The target was an EthD domain-containing protein from Gammaproteobacteria: MIRFEYYLRRQPHVSSEGFQVAWQDGLQTAWLDVLNSLGCLRALAVLGQHNDLFDQMNHARGGSMQAPFDLVVELWWTTDAGAVRALTGGGLERLADLVAAQAVWLDAPRSPAWLAMEYPQVNPTPEDLLASAGGVLKKLQFPLQHRRDLSEAAARQYWLQSHGPLIRQHAPDSGIARYVQVHRLDHPVNANIAAALGFECPVYLGHAEVWVGPDGGTQDARRNASRAAVEDEAKFIDFAASTLFTGIETRLIE

The starting binder was a nanobody (VHH) of 115 residues: QVQLQESGGGLVQPGGSLRLSCAASGSTFIIEAIGWYRQPPGKQREWVATIVRSGSTFYADSVKGRFAISRDNAKNTVYLQMNDLKPEDTAVYYCNAALRGTQSWGQGTQVTVSS

Here is the predicted structure of the unmutated complex.
Amino acid sequence: MIRFEYYLRRQPHVSSEGFQVAWQDGLQTAWLDVLNSLGCLRALAVLGQHNDLFDQMNHARGGSMQAPFDLVVELWWTTDAGAVRALTGGGLERLADLVAAQAVWLDAPRSPAWLAMEYPQVNPTPEDLLASAGGVLKKLQFPLQHRRDLSEAAARQYWLQSHGPLIRQHAPDSGIARYVQVHRLDHPVNANIAAALGFECPVYLGHAEVWVGPDGGTQDARRNASRAAVEDEAKFIDFAASTLFTGIETRLIE
Amino acid sequence: QVQLQESGGGLVQPGGSLRLSCAASGSTFIIEAIGWYRQPPGKQREWVATIVRSGSTFYADSVKGRFAISRDNAKNTVYLQMNDLKPEDTAVYYCNAALRGTQSWGQGTQVTVSS
């Protein structure tokens, strides 16, 4: 599946709680109207959480990670041609207008977006998993950049062919219910996306998505799996150019 | 610098109408969007409606179909036509101009819808 990934930061003067209230109380409604016009198959919102778990995950990775994003909007198409047609056929202008209309809360210059392809790694069932508020699933969202001493191609190969298998091996101990790698496409449309949405920050190599359930291995097995994951991430990820946070998912379009 | 001045507030009965104005002055060519916000008594400020540079309009669900935002570029003024007013529309209404990397607020105008 092809995805459009829009990672949004709140304005500096808006609190995380204030943003989440505003999103739930009205901001998302305007997104539904615009997104329904784009002809995507699915749309999700992920409300990023700045919490003790972020602090723990950041500390485990050296303490230099970027702050969580406040909102991730994810759109699905079956083909890149379909996504490009919707985006370049007026969709990017409508998204840019929407974000400008919400500029009291949203910081477009600090909010990157890109076209990507998903690579499922742990996907045992066809059911849609949703880490909703009050549910038992925890969603981890990991927009990541590769180390500067690796080429993009080498980092993608390691992520998919070496890191992916390691995480799959540890998935039972970690309590991973689903794991997806979402790789940014090297597509010309990304320049159109940047120009239209007006962000001034770098895009990422892609992002990892992990849904963690309450069931996993023993406490020691979980610690071992976590340590192995962090050690392997350090071989290809630049943590200072990346962030890892929990998110609450809301379905925008089925 | 952009300065905003609201006007047109007042007292109205339920079902009535008001038209608010937001006059912009200064470097108005840098304005990306102008929006209306309101603060009901004892509550947080909430978004009402916005018009962006392209002319696209956006509305909160609570006002869709009742309120209409428009602009007059010659006067650098944005209007909020409020129809079918309800007691829950009672608030101080603020105009906001979104600029690149910053924003400007007006002083507010009181709208009171008495039952």
């Amino acid at each position: 599946m092809i995805r459009f990934e829009y990672y949004l930061r709140r304005q500096p003067h808006v609190s995380s709680e204030g943003f989440q209230v505003a999103w739930q109380d009205g901001l998302q409604t305007a997104w539904l109207d615009v997104l329904n016009s784009l002809g995507c198959l699915r749309a999700l919102a992920v409300l990023g959480q700045h919490n003790d778990l972020f602090d723990q995950m950041n500390h485990a990775r050296g303490g230099s990670m970027q702050a969580p994003f406040d909102l991730v909007v994810e759109l699905w198409w079956t083909t890149d041609a379909g996504a490009v047609r919707a985006l370049t056929g007026g969709g990017l202008e409508r998204l840019a207008d929407l974000v400008a209309a919400q500029a009291v809360w949203l910081d477009a210059p600090r909010s990157p977006a890109w076209l990507a392809m998903e690579y499922p790694q742990v996907n045992p069932t066809p059911e849609d998993l949703l880490a909703s508020a009050g549910g038992v699933l925890k969603k981890l969202q990991f927009p990541l950049q590769h180390r500067r001493d690796l080429s993009e191609a080498a980092a993608r190969q390691y992520w998919l062919q070496s890191h992916g298998p390691l995480i799959r091996q540890h998935a039972p101990d970690s309590g991973i219910a689903r794991y997806v790698q979402v790789h940014r496409l090297d597509h010309p449309v990304n320049a159109n996306i940047a120009a239209a949405l007006g962000f001034e920050c770098p895009v990422y190599l892609g992002h990892a998505e992990v849904w963690v359930g309450p069931d996993g291995g023993t406490q020691d097995a979980r610690r071992n799996a976590s340590r192995a994951a962090v050690e392997d991430e350090a071989k290809f990820i630049d943590f200072a150019a990346s962030t890892l946070f929990t998110g609450i998912e809301t379905r925008l379009i089925e | 610098q952009v300065q905003l001045q609201e006007s047109g507030g007042g007292l109205v009965q339920p079902g009535g109408s008001l038209r608010l104005s937001c006059a912009a002055s200064g470097s108005t060519f840098i304005i990306e969007a102008i929006g209306w916000y309101r603060q009901p008594p004892g509550k947080q400020r909430e978004w009402v409606a916005t018009i962006v540079r392209s002319g696209s309009t956006f509305y909160a669900d609570s006002v869709k179909g009742r309120f209409a935002i428009s602009r007059d570029n010659a006067k650098n003024t944005v209007y909020l036509q409020m129809n079918d007013l309800k007691p829950e529309d009672t608030a101080v209404y603020y105009c906001n101009a979104a600029l690149r990397g910053t924003q400007s607020w007006g002083q507010g105008t009181q709208v009171t819808v008495s039952s």

Residues are numbered sequentially along each chain, not by an antibody scheme. Every structure described here, and every gain or loss in binding, was computed rather than measured.

The site was mostly helical, centered on the target's Asp97, Leu98, Ala100, Ala101, Val104 and Trp105. In the binder's CDR2, Ser54 and Ser56 hydrogen-bonded to target Asp97, while Thr50, Val52 and Phe58 packed around target Ala101. Binder framework residues Tyr37, Trp47 and Trp105 covered the target's Val104 and Trp105, and binder Lys64 formed a salt bridge with target Asp33.

Each mutant was built on and compared with the baseline, the best design up to that point. All edits were in the binder.

## Mutant 1

S56D/F58I/A98S was predicted to bind much worse than the starting design. No reliable docking emerged, so only the old contacts offer clues. Binder Ser56 had hydrogen-bonded to target Asp97, which an aspartate would probably repel. Isoleucine also removed the binder's Phe58 ring from target Asp97, Leu98 and Ala101.

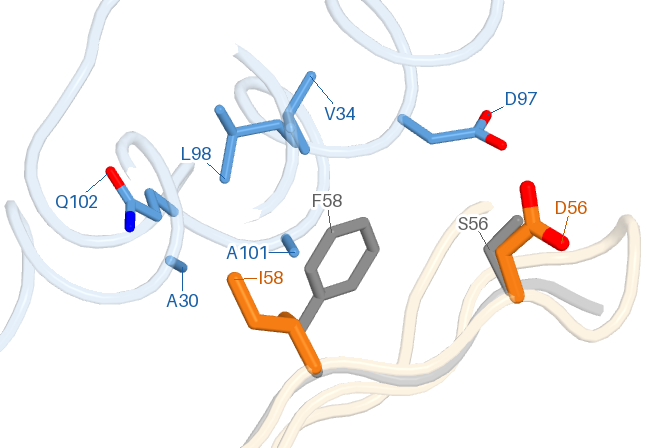
F58I and S56D overlaid on the baseline pose near target Asp97, Leu98 and Ala101, with old side chains gray, new ones orange and target residues blue. The close-ups each come from a single predicted structure, whose polar contacts are dashed; the discussion ignores those that don't recur across predictions.

## Mutant 2

A33S/S54Q/F58I underperformed badly in silico, and its position on the target was uncertain. Binder Ala33 had only grazed target Ala100, so the other edits were likelier causes. Glutamine may have been too long to reproduce the hydrogen bond from binder Ser54 to target Asp97, and the aromatic ring was again missing.

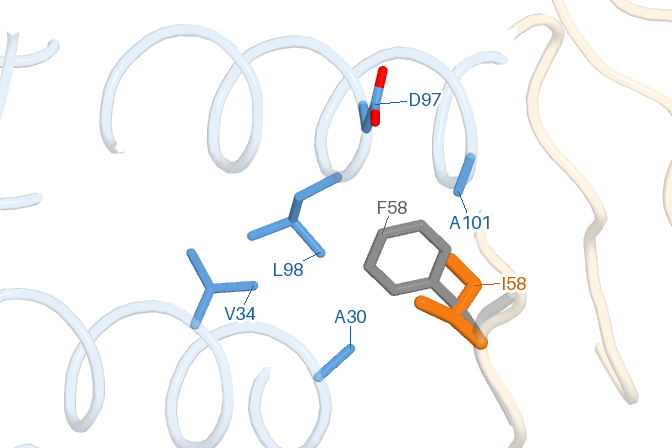
F58I overlaid on the baseline pose beside target Asp97, Leu98 and Ala101.

## Mutant 3

A33W/T50I/S56N was predicted to destabilize the complex severely, leaving no dependable pose. Binder Thr50 had packed on target Ala101 and hydrogen-bonded to its backbone. Target alanines let a partner approach closely, so a larger isoleucine and a bulky tryptophan may have crowded the helix. Asparagine also altered a hydrogen-bond partner of target Asp97.

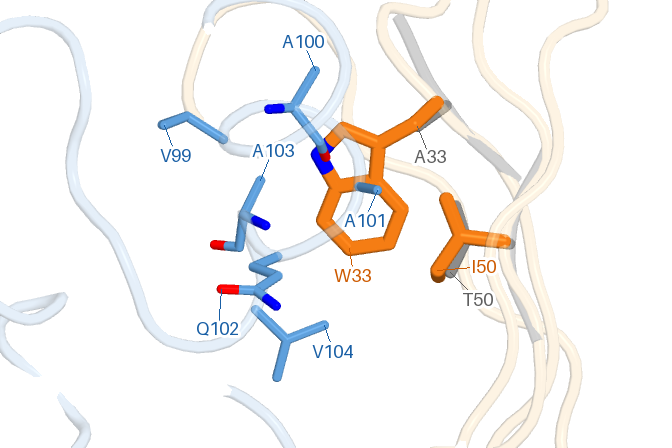
A33W and T50I overlaid on the baseline pose near target Ala100, Ala101 and Val104.

## Mutant 4

With A33I/V52Y/F58Y, predicted binding diminished sharply, and the binder could not be placed with confidence. Binder Val52 had fitted against target Asp97, Ala100 and Ala101, where tyrosine would need far more room. Enlarging binder positions 33 and 58 as well may have compounded the crowding.

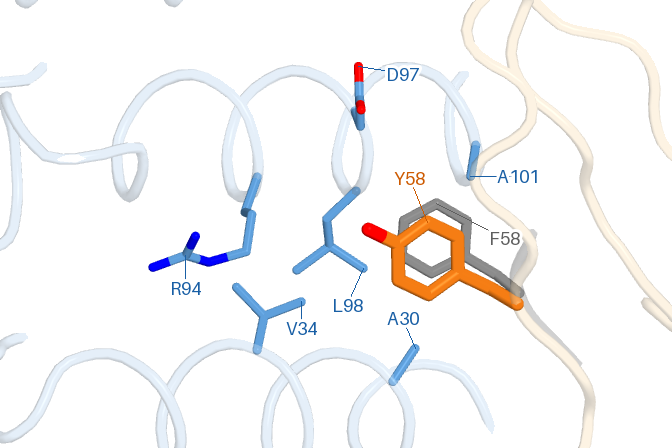
F58Y overlaid on the baseline pose among target Val34, Asp97, Leu98 and Ala101.

## Mutant 5

V52I/S56K/F58R was predicted to bind far worse, with no trustworthy arrangement of the chains. Lysine could in principle pair with target Asp97. However, arginine put a charge where binder Phe58 had covered the nonpolar target Leu98 and Ala101, and isoleucine added bulk beside the helix. Either could have masked a useful edit.

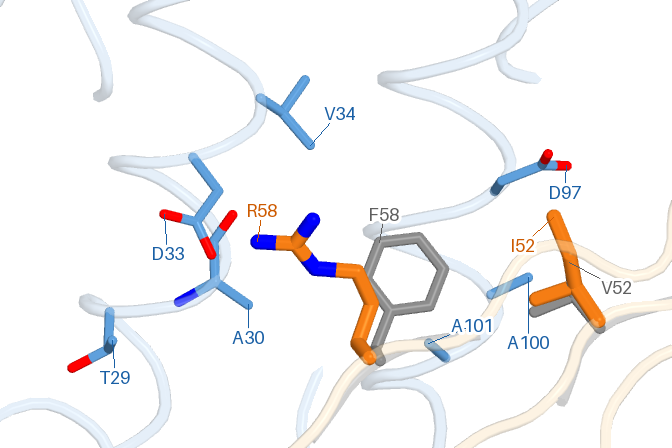
F58R and V52I overlaid on the baseline pose near target Val34, Asp97 and Ala101.

## Mutant 6

R53K/S56R/G101S was predicted to bind better and became the baseline, with all three edits carried forward. Where binder Ser56 had offered a hydrogen bond, Arg56 formed a salt bridge with target Asp97. It also packed on target Arg94, despite their like charges. Binder positions 53 and 101 had no persistent target contact before or after, so the salt bridge was the most plausible explanation, although no mutant isolated it.

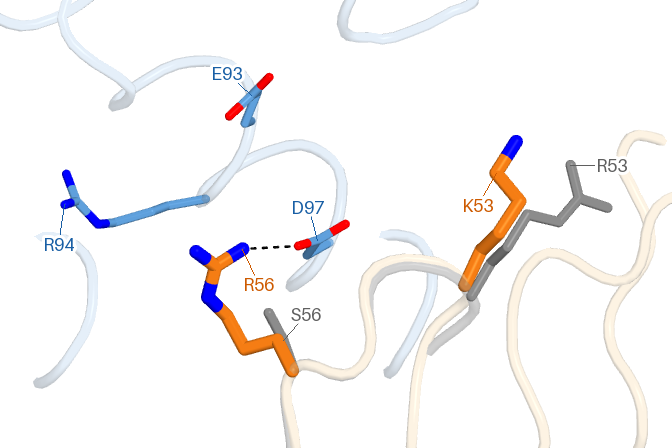
S56R and R53K shown with target Glu93, Arg94 and Asp97.

## Mutant 7

T50S/S54Q/F58E greatly underperformed the new baseline in silico and gave no credible pose. Glutamate replaced the binder's Phe58 ring with a negative charge near target Asp97, probably trading packing for repulsion. Serine lacked the methyl group of binder Thr50, and glutamine again displaced the short hydrogen-bonding Ser54.

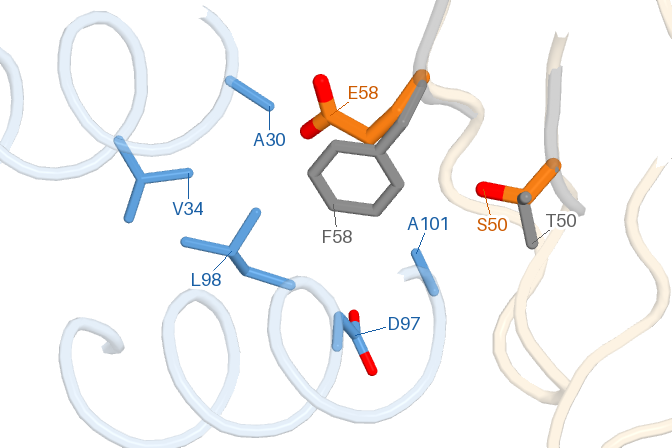
F58E and T50S overlaid on the baseline pose near target Asp97, Leu98 and Ala101.

## Mutant 8

R56K/F58L/R100I was predicted to diminish binding greatly, and the docking was unresolved. In this baseline, binder Arg100 formed a salt bridge with target Glu200, which isoleucine could not do. Lysine kept the charge of binder Arg56 but not its broad guanidinium group, and leucine kept the hydrophobicity of Phe58 but not its flat face. Any of these might have mattered.

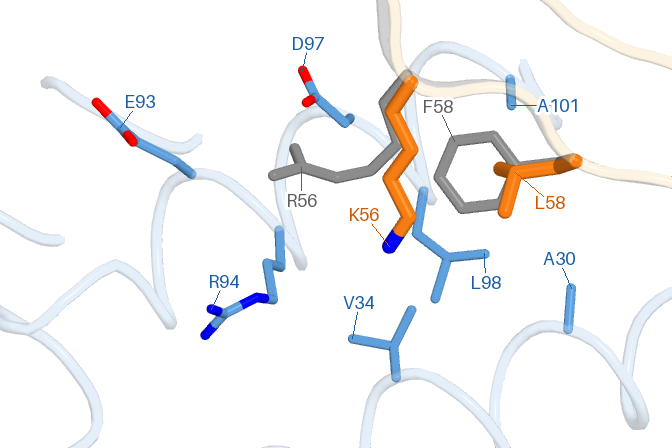
F58L and R56K overlaid on the baseline pose near target Arg94, Asp97 and Leu98.

## Mutant 9

A large predicted destabilization followed V52P/S54D/F58L, and no convincing complex formed. All three original binder residues had touched target Asp97. Aspartate replaced a hydrogen-bond donor with a like charge, proline may have distorted the CDR2 backbone, and leucine offered less packing surface than phenylalanine.

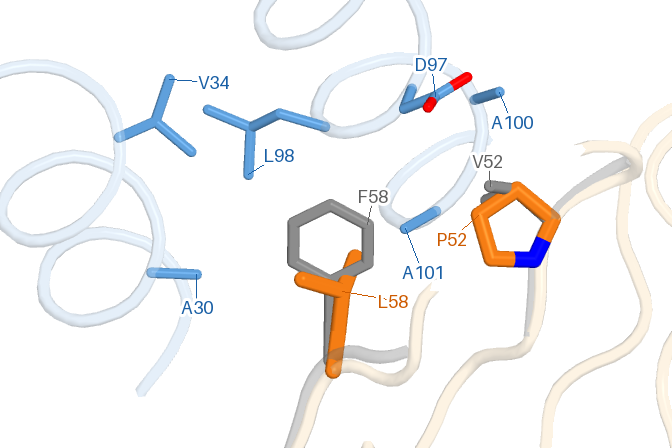
F58L and V52P overlaid on the baseline pose beside target Asp97, Leu98 and Ala101.

## Mutant 10

F29S/E32K/T102P was predicted to bind much worse, with an ill-defined pose. None of these binder positions had held a lasting contact with the target, so the contacts did not explain the result. Losing a phenylalanine from CDR1 or adding a proline to CDR3 might have reshaped the loops.

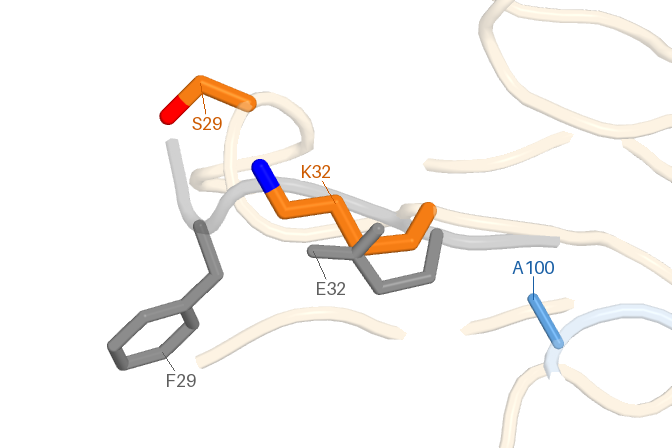
E32K and F29S overlaid on the baseline pose, with target Ala100.

## Mutant 11

In silico, F58Y/A98L/R100K underperformed by a wide margin, and its placement was doubtful. Tyrosine kept the ring at binder position 58 but brought a hydroxyl to a largely nonpolar patch. Binder Ala98 had only brushed target Ala103, yet leucine may not have fitted there. Lysine may also have paired less well than binder Arg100 with target Glu200.

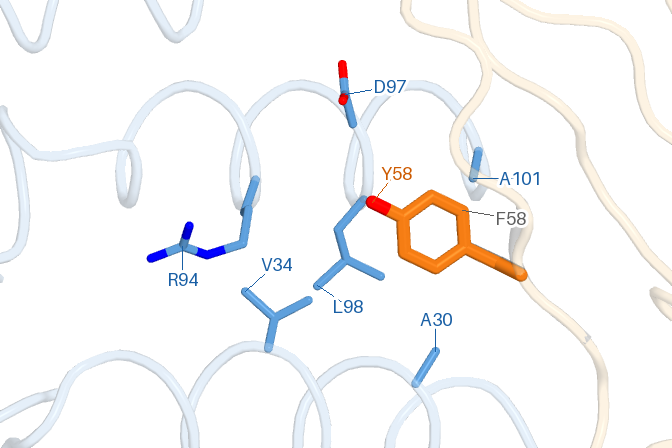
F58Y shown among target Val34, Asp97, Leu98 and Ala101.

## Mutant 12

T50Y/N96M/Q103L was predicted to destabilize the complex strongly, and no clear binding mode remained. Tyrosine was probably too large for the place binder Thr50 had occupied against target Ala101. Methionine changed binder Asn96, which had rested on target Val104. Leucine could not keep the hydrogen bond that binder Gln103 made to the backbone of target Ala103.

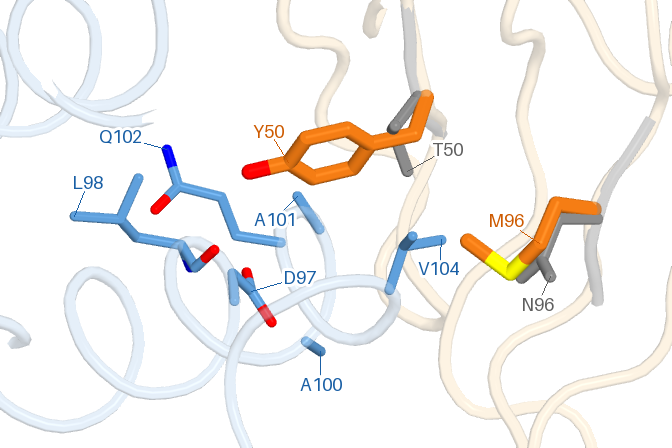
T50Y and N96M overlaid on the baseline pose near target Ala101 and Val104.

## Mutant 13

Predicted binding fell steeply with S54T/R56W/L99F, which lacked a reliable pose. Tryptophan could not replace the salt bridge from binder Arg56 to target Asp97. Threonine retained the hydroxyl of binder Ser54, but its branch may have changed the geometry. Binder Leu99 had made no regular target contact.

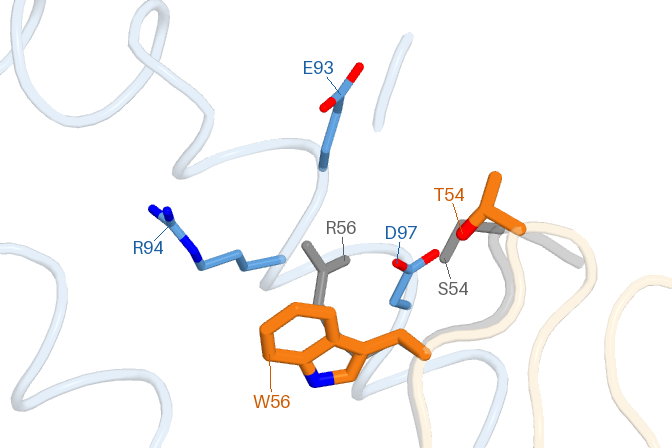
R56W and S54T overlaid on the baseline pose beside target Glu93, Arg94 and Asp97.

## Mutant 14

T50M/V52R/A98W was predicted to bind far worse and could not be docked with any certainty. Each edit put a much larger side chain where a small binder residue had met target Ala101 or Ala103. Crowding probably outweighed any attraction between the new arginine and target Asp97.

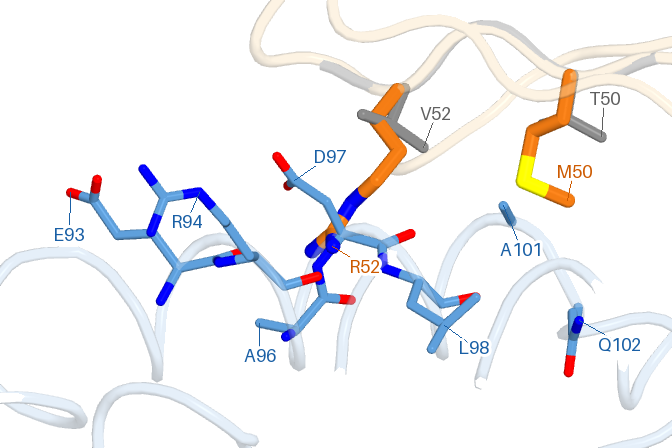
V52R and T50M overlaid on the baseline pose near target Asp97, Leu98 and Ala101.

## Mutant 15

E32I/T50V/T57I was predicted to boost binding greatly, and all three edits passed into the baseline. Binder Val50 still packed on target Ala101 but lost threonine's hydrogen bond to the backbone, showing that bond to be dispensable here. Valine is about the size of threonine and may suit this nonpolar spot better, whereas the earlier substitutions had all changed the size.

Binder Ile32 lightly touched target Ala100, where Glu32 had made no lasting contact, and Ile57, like Thr57, had no steady target partner. Binder Arg56 also gained packing on target Asp97. The improvement could not be assigned to any one edit.

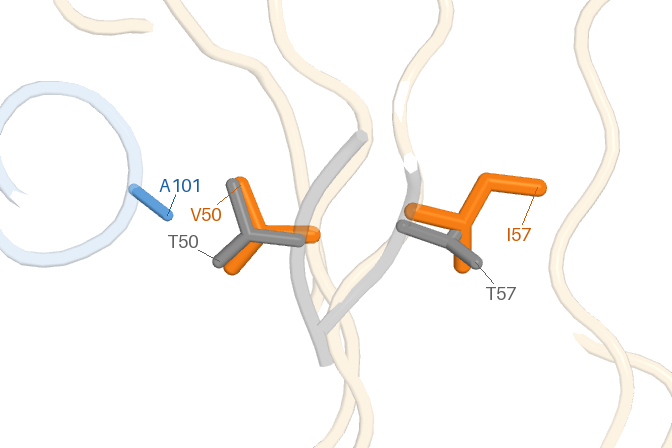
T50V and T57I shown with target Ala101.

## Mutant 16

A33G/R56Y/F58W underperformed the baseline heavily in silico, with no well-supported pose. Tyrosine removed the salt bridge from binder Arg56 to target Asp97, and tryptophan may have overfilled the space beside target Leu98 and Ala101. Glycine also gave up binder Ala33's faint contact with target Ala100 and Ala101.

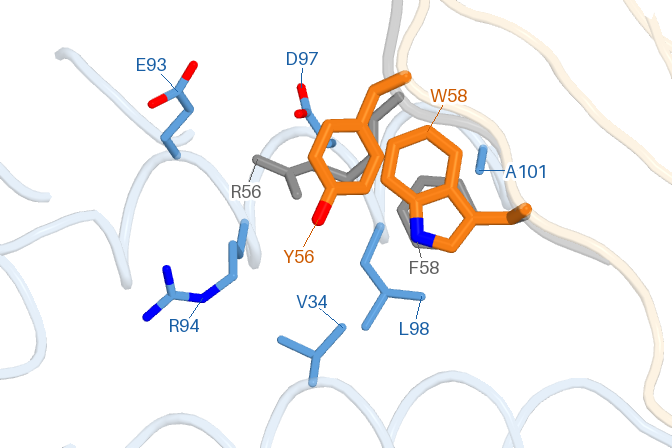
F58W and R56Y overlaid on the baseline pose near target Arg94, Asp97, Leu98 and Ala101.

## The final design

The best design overall was mutant 15, which carried E32I/T50V/R53K/S56R/T57I/G101S. It had a confidently modelled interface and was predicted to bind much better than the start.

Its sequence was: QVQLQESGGGLVQPGGSLRLSCAASGSTFIIIAIGWYRQPPGKQREWVAVIVKSGRIFYADSVKGRFAISRDNAKNTVYLQMNDLKPEDTAVYYCNAALRSTQSWGQGTQVTVSS

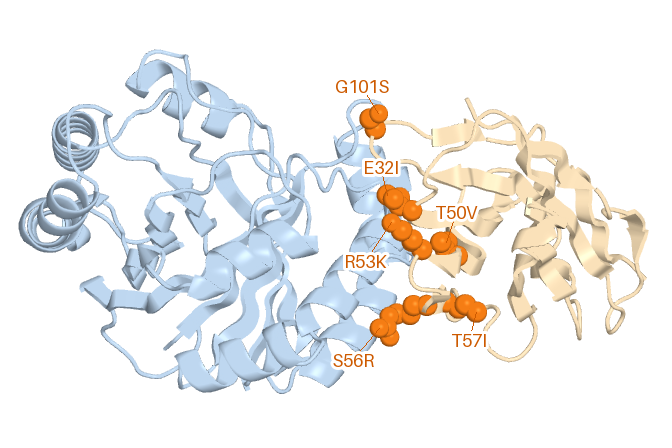
The whole final complex, with the target pale blue, the binder pale orange and side chains that differ from the start as orange spheres.

## What the target wants

The predictions favored a binder whose CDR2 fitted closely along the target helix around Asp97 and Ala101. Target Asp97 was best served by a short hydrogen-bond donor at binder position 54, serine, and a long positive side chain at 56, arginine. The target's alanines suited compact nonpolar partners, with valine at binder positions 50 and 52. Phenylalanine at binder position 58 covered target Leu98 and Ala101. Every mutant that replaced it fared much worse in the models, though each carried other edits too.

Around this core, the modelled interface retained binder Tyr37, Trp47 and Trp105 against target Val104 and Trp105, and binder Lys64 paired with target Asp33. Binder Gln44 and Gln103 hydrogen-bonded to the backbone of target Gly18 and Ala103, respectively.

Since edits always came in threes, the cautions are inferences. The predictions disfavored negative charge near target Asp97, extra bulk at binder positions 33, 50, 52 and 98, and loss of Phe58 or Arg56. They favored keeping the close fit, with complementary charge at its edge.